User: My target is a DUF3572 domain-containing protein from Hyphomicrobiales, possibly just one domain of it.

Target sequence: MIANQEEAEELAIEALGFIAQDNELTGRFLALTGLAGDDIRQAVATPGFQAGVLEFLLSHEPTLLAFCSAALKDPQQVAQAFALLPGGKHIER

Starting nanobody: QVQLVESGGGLVQAGGSLRLSCAASGFTVEDNSMYWYRQAPGKEREWVAAIFGGGFGTEYADSVKGRFTISRDNAKNTVYLQMNSLKPEDTAVYYCYVFRDRPYWGQGTQVTVSA

Predicted complex (target, then binder):
């Protein structure tokens, strides 16, 4: 259960770490977000970046399940965390 | 096989500094995102710092930002946590963490900060 924004932020940090250690996932993430590699360090601090990381996982079920298997998370926890982060409600529409 | 071994903990007075080490084997720290967590008595384990793979940089929990620095030495396959301006509330067992096919935790190293 993800109960608050702080827990959601911690989950997003793990999700970013998952993407960052896989060259194919990194490539897809950068392509979809339009970010250059150097821009990520600045972008991590912006509101909504963390929601965007979780959205990336939620948009492709095989990737989401791979993260959840590796980090021992429930896919529902990722969806709950997304909804708790700044920018999470924007995409549900 | 993946193994993480923490060291460098100890007793230090408030305001002091310590550097923790996490020696990794079975994978390369350069290619992986690595994390520090801590657990104080009677509290849940909490995230402290991350160093990301892929050149994505580092992040810190608000409670330690500006005081702690995570880094790695790829030649030694080791991740560090430099802890400055230590406070009694930093007292905890500190754990190194990585997930690959599954989560892996080190054994932990005790840090005690006296007033």

Where is the site?

Reply: It is mostly helical, drawing on target stretches E6 to Q21, T26 to A45 and F67 to L72. All structures and outcomes here are computed rather than measured. Numbering is sequential along each chain, including the nanobody. Each variant is compared with the parent sequence, the best design so far.

User: Binder Y97 hydrogen-bonds to and packs against target E14, while binder R102 grazes target A70. Is predicted binding up, down or flat with Y97W and R102Y?

Reply: Down. W97 keeps the packing but loses the hydrogen bond, and Y102 only brushes target A70 and L72. The lost bond may be responsible, though neither substitution is isolated.

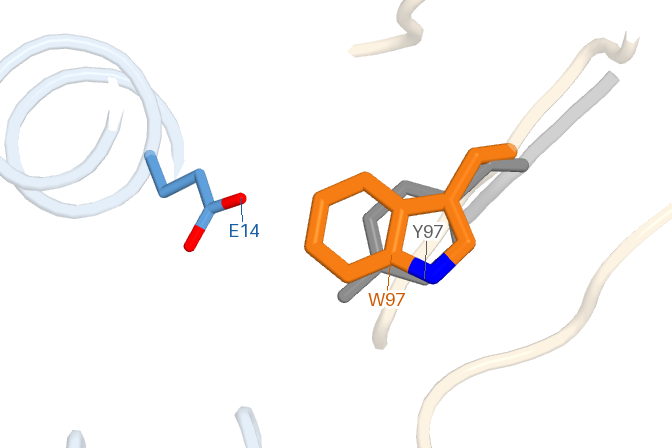
Y97W beside target E14, with the old side chain gray, the new orange and target residues blue. In every panel, a dashed line is a polar contact in that particular model; the text counts only contacts that most of the models share.

User: Binder G54 shares a backbone hydrogen bond with target A20, and binder R100 skims target A70. Evaluate the effect of G54D with R100I.

Reply: Predicted affinity decreases sharply, and no reliable pose emerges. The backbone contact may need glycine's flexibility, but R100I could also contribute.

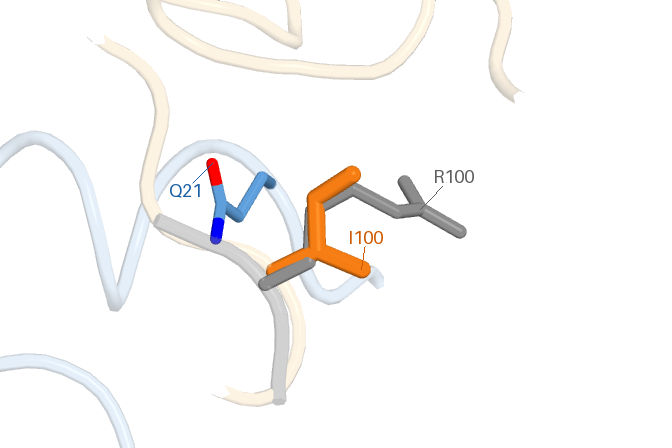
R100I overlaid on the parent's pose, with target Q21.

User: Binder F99 contacts target E14, F18, F67, A70 and A71, and its backbone bonds to Q21. Does F99L push affinity up or down?

Reply: Up, in the prediction, so it joins the parent sequence. Leucine keeps those contacts except F18, and binder Y35 gains a hydrogen bond to target E14's backbone. A smaller hydrophobic side chain may fit this patch more comfortably.

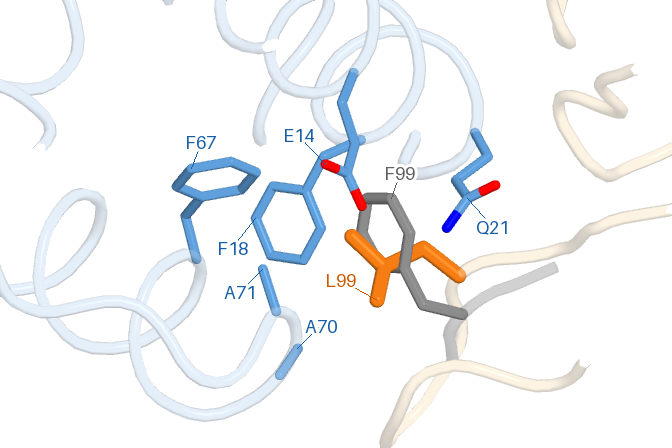
F99L among target E14, F18, Q21, F67, A70 and A71.

User: Binder F56 rests on target A20, T26 and I40. Does F56L leave binding unchanged?

Reply: Yes, it is predicted to be about the same, and F56 stays. Leucine loses T26 but retains A20 and I40, apparently enough nonpolar contact here.

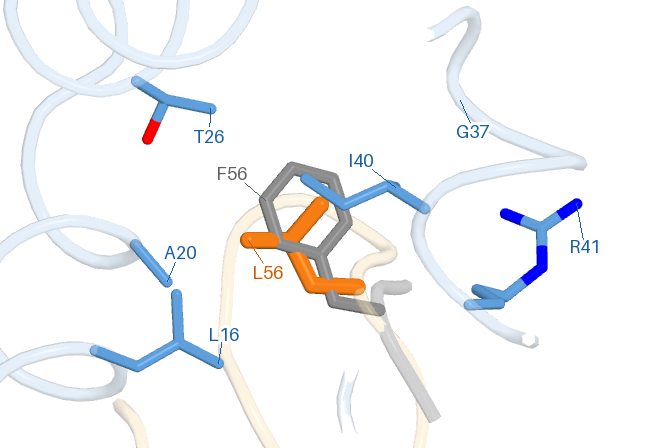
F56L near target A20, T26 and I40.

User: Binder F52 covers target I13, L16 and G17, and binder L99 sits against target F67, A70 and A71. Up, down or flat for F52W with L99F?

Reply: Far down in the prediction, without a dependable pose. The starting design accommodates F99, so I suspect tryptophan is too bulky against the helix, though it is not tested alone.

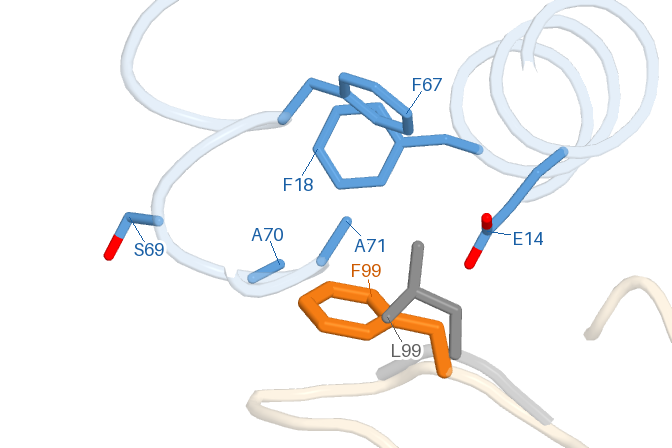
L99F overlaid on the parent's pose, near target F18, F67 and A71.

User: Binder D31 lightly touches target Q21, and Y97 bonds to target E14. Evaluate D31Y with Y97V.

Reply: Modelled affinity decreases greatly, and the placement becomes uncertain. Valine cannot supply that hydrogen bond, a plausible cause, although D31Y's share is unknown.

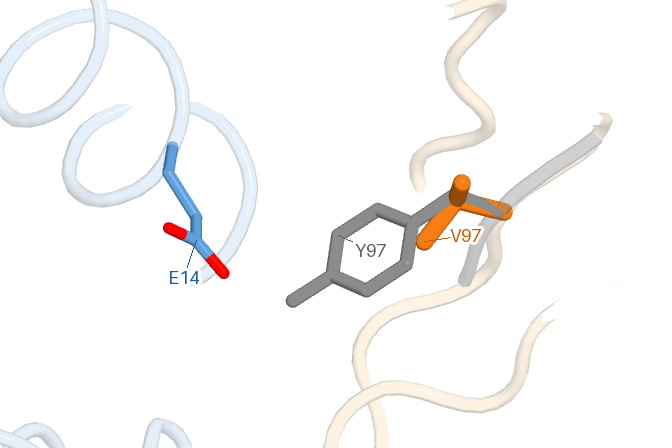
Y97V overlaid on the parent's pose, with target E14.

User: Binder G55 makes a backbone hydrogen bond to target R41. What is your opinion of G55E?

Reply: Predicted affinity goes up, and it is carried forward. E55 gives up that bond and packs against target I40, while binder F56 gains target F29 and L30. No salt bridge appears, so better seating of the loop may explain the gain.

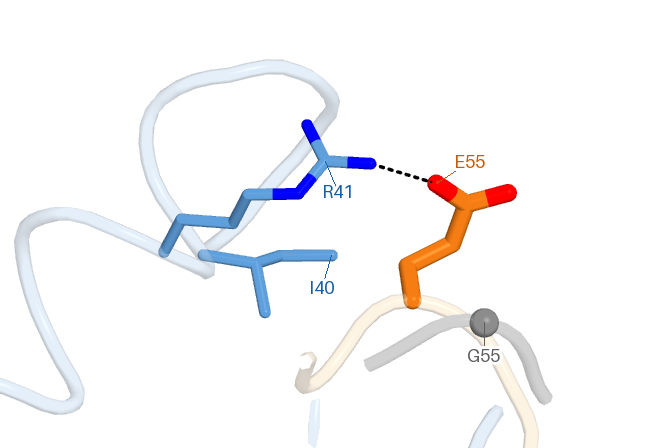
G55E beside target I40 and R41.

User: Binder P103 leans on target L72. Does P103E leave binding unchanged?

Reply: No, predicted binding goes down. The glutamate touches target A71 but lies close to target E14, where like charges probably repel. Binder W47 also loses a backbone hydrogen bond to target E10.

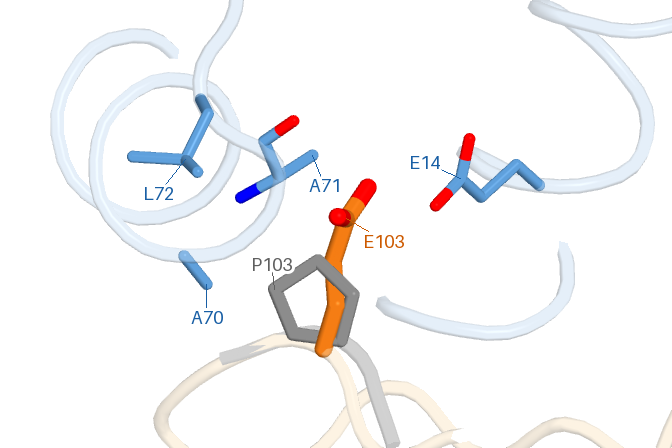
P103E near target E14, A71 and L72.

User: Binder S33 packs on target G17 and hydrogen-bonds to its backbone and to Q21. Binder L99 lies on the patch around target F67. Up, down or flat for S33T with L99Y?

Reply: Steeply down in the prediction, with no trustworthy pose. Both add bulk at close contacts, so either might crowd the interface.

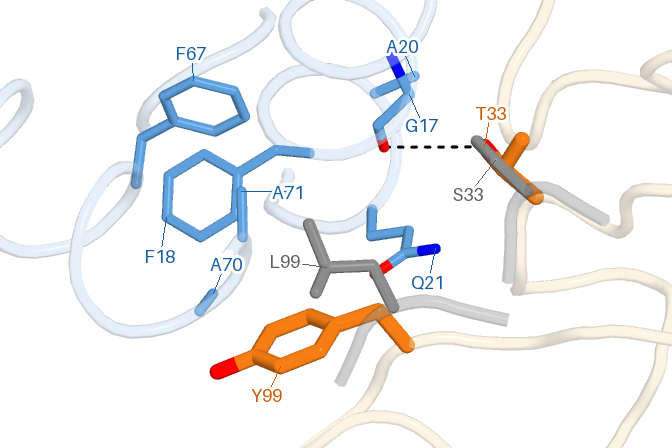
S33T and L99Y near target G17, Q21 and F67.

User: Binder Y35 packs on target I13 and E14 and bonds to the latter's backbone. Binder F56 now touches target L16, A20, T26, F29, L30 and I40. Evaluate Y35K with F56L.

Reply: Computed affinity decreases heavily, leaving the pose unresolved. F56L is neutral in an earlier parent, which points toward losing Y35's ring and hydroxyl. However, F56 now has more contacts to lose.

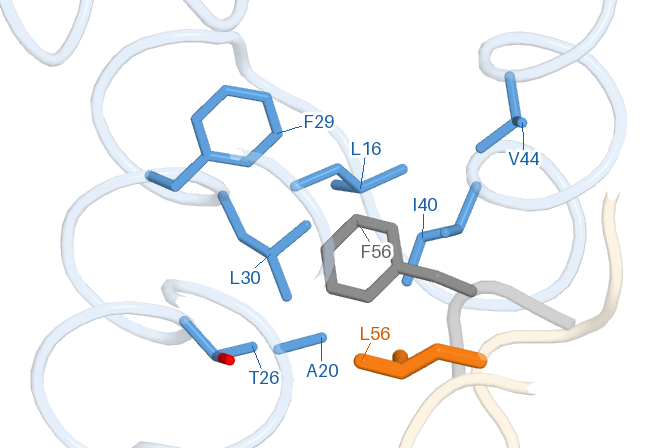
F56L overlaid on the parent's pose, near target F29, L30 and I40.

User: Which way does Y97F alone push affinity, given Y97's bond and packing with target E14?

Reply: Far down, by prediction, and no convincing pose remains. Only the hydroxyl is removed, suggesting that its bond to E14 anchors the interface. That fits the poorer variants containing tryptophan or valine here.

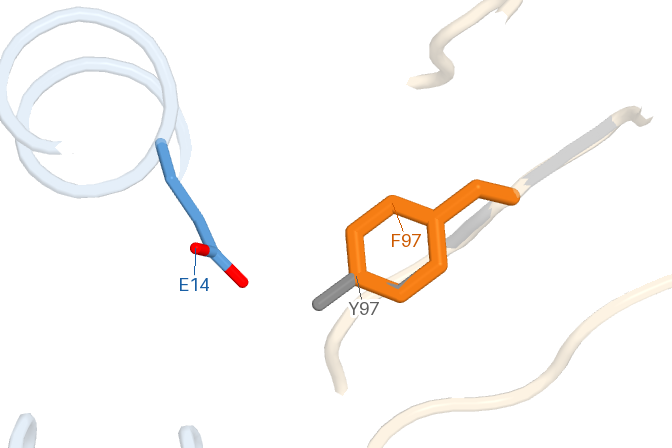
Y97F overlaid on the parent's pose, with target E14.

User: Binder S33 nestles against target G17 and bonds to its backbone. Does S33L leave binding unchanged?

Reply: No, predicted binding drops drastically, with no settled pose. Glycine lets a partner approach the helix closely, and leucine probably blocks that approach while also removing the hydroxyl.

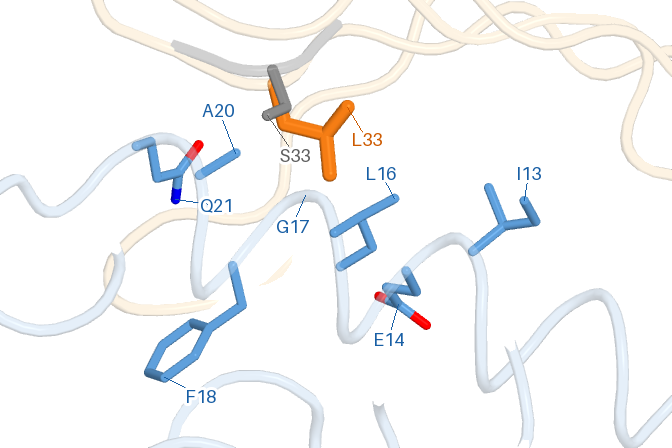
S33L overlaid on the parent's pose, near target G17 and Q21.

User: Binder F52 lies over target I13, L16 and G17, and Y97 engages target E14. Up, down or flat for F52G with Y97F?

Reply: Far down in the prediction, again without a credible pose. Y97F does that by itself, so the cost of removing F52's ring cannot be separated.

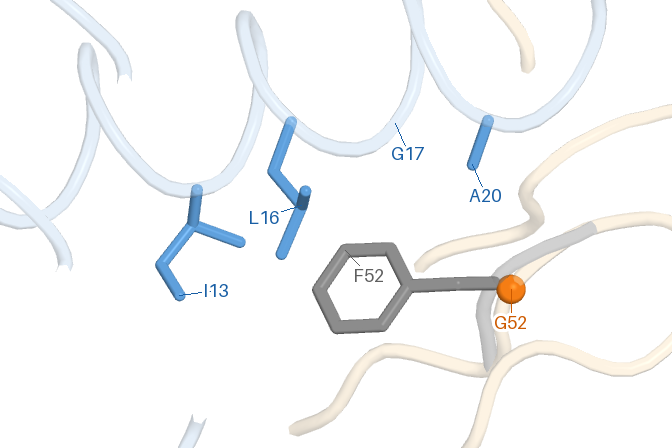
F52G overlaid on the parent's pose, with target I13, L16, G17 and A20.

User: Binder N32 grazes target Q21, and binder T58 has no consistent target contact. Evaluate N32I with T58Y.

Reply: Predicted affinity increases, and both enter the parent sequence. I32 packs against Q21, binder P103 picks up target A71, and Y58 still lacks a steady contact. The added packing may help, but neither substitution can claim the credit alone.

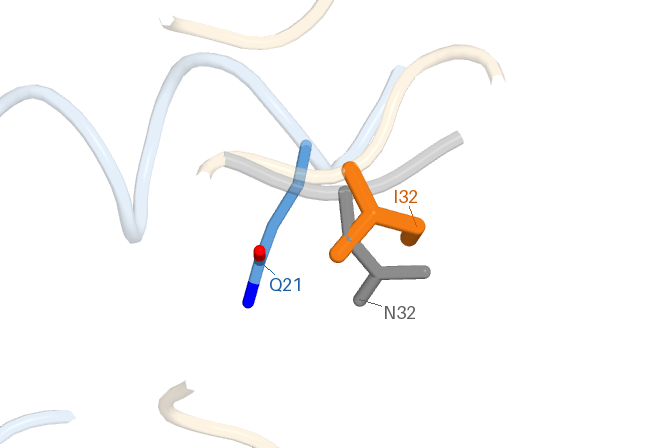
N32I beside target Q21.

User: Binder G53 just brushes target A20. Does G53A push affinity up or down?

Reply: Neither direction, the prediction suggests, so G53 stays. Alanine packs against target A20 and Q21 while binder P103 loses target A71, perhaps an even trade.

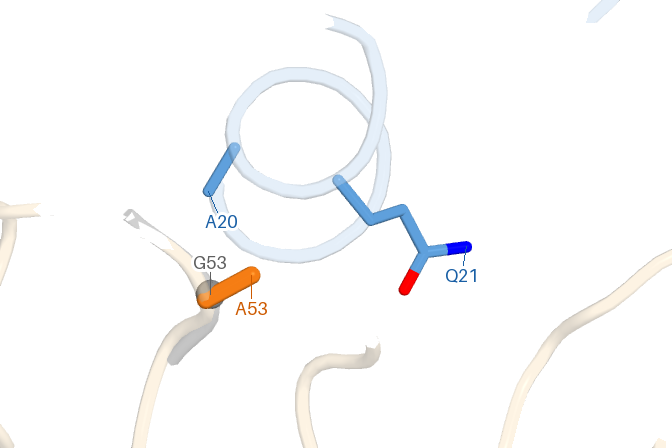
G53A beside target A20 and Q21.

User: In this parent, binder E55 only skims target G37, I40 and R41. Does reverting it with E55G leave binding unchanged?

Reply: No, predicted binding goes down. Glycine merely grazes R41. Such faint contacts do not explain the difference, but the result agrees with the earlier preference for glutamate.

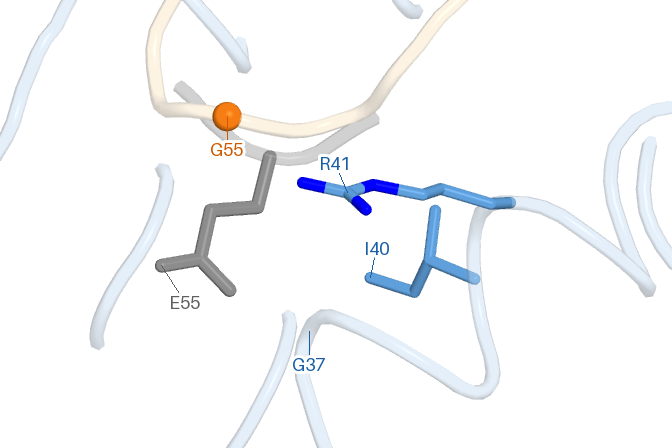
E55G near target G37, I40 and R41.

User: Which design is best overall?

Reply: The one combining N32I, G55E, T58Y and F99L. It has a confidently modelled interface and is predicted to bind far better than the start.

Its sequence: QVQLVESGGGLVQAGGSLRLSCAASGFTVEDISMYWYRQAPGKEREWVAAIFGGEFGYEYADSVKGRFTISRDNAKNTVYLQMNSLKPEDTAVYYCYVLRDRPYWGQGTQVTVSA

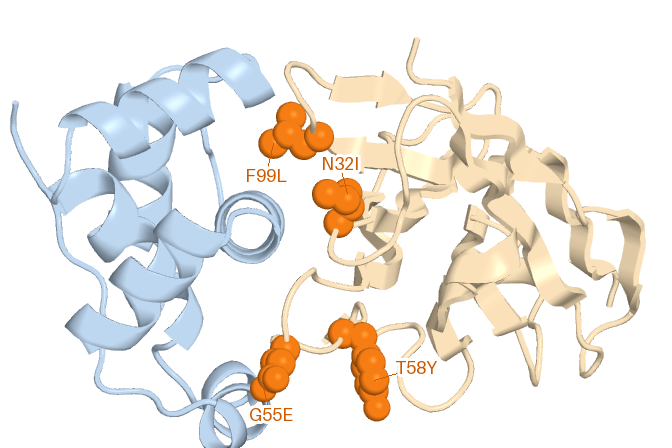
The final complex, target pale blue and binder pale orange, with side chains that differ from the start as orange spheres.

User: What does this target want from a binder?

Reply: The predictions favor tyrosine at binder position 97, hydrogen-bonding to target E14, and a small serine at 33 against target G17. Binder Y35, W47 and F52 lay aromatic rings along the same helix, though their individual contributions are not isolated.

On either side, they favor nonpolar packing: leucine over phenylalanine at binder 99, facing target F18, F67, A70 and A71, and a hydrophobic residue at binder 56, near target A20 and I40. They also prefer glutamate to glycine at binder 55, and I32 with Y58 as a pair.

They argue against removing the hydroxyl from binder Y97, enlarging binder S33, or bringing a negative charge toward target E14 from binder position 103.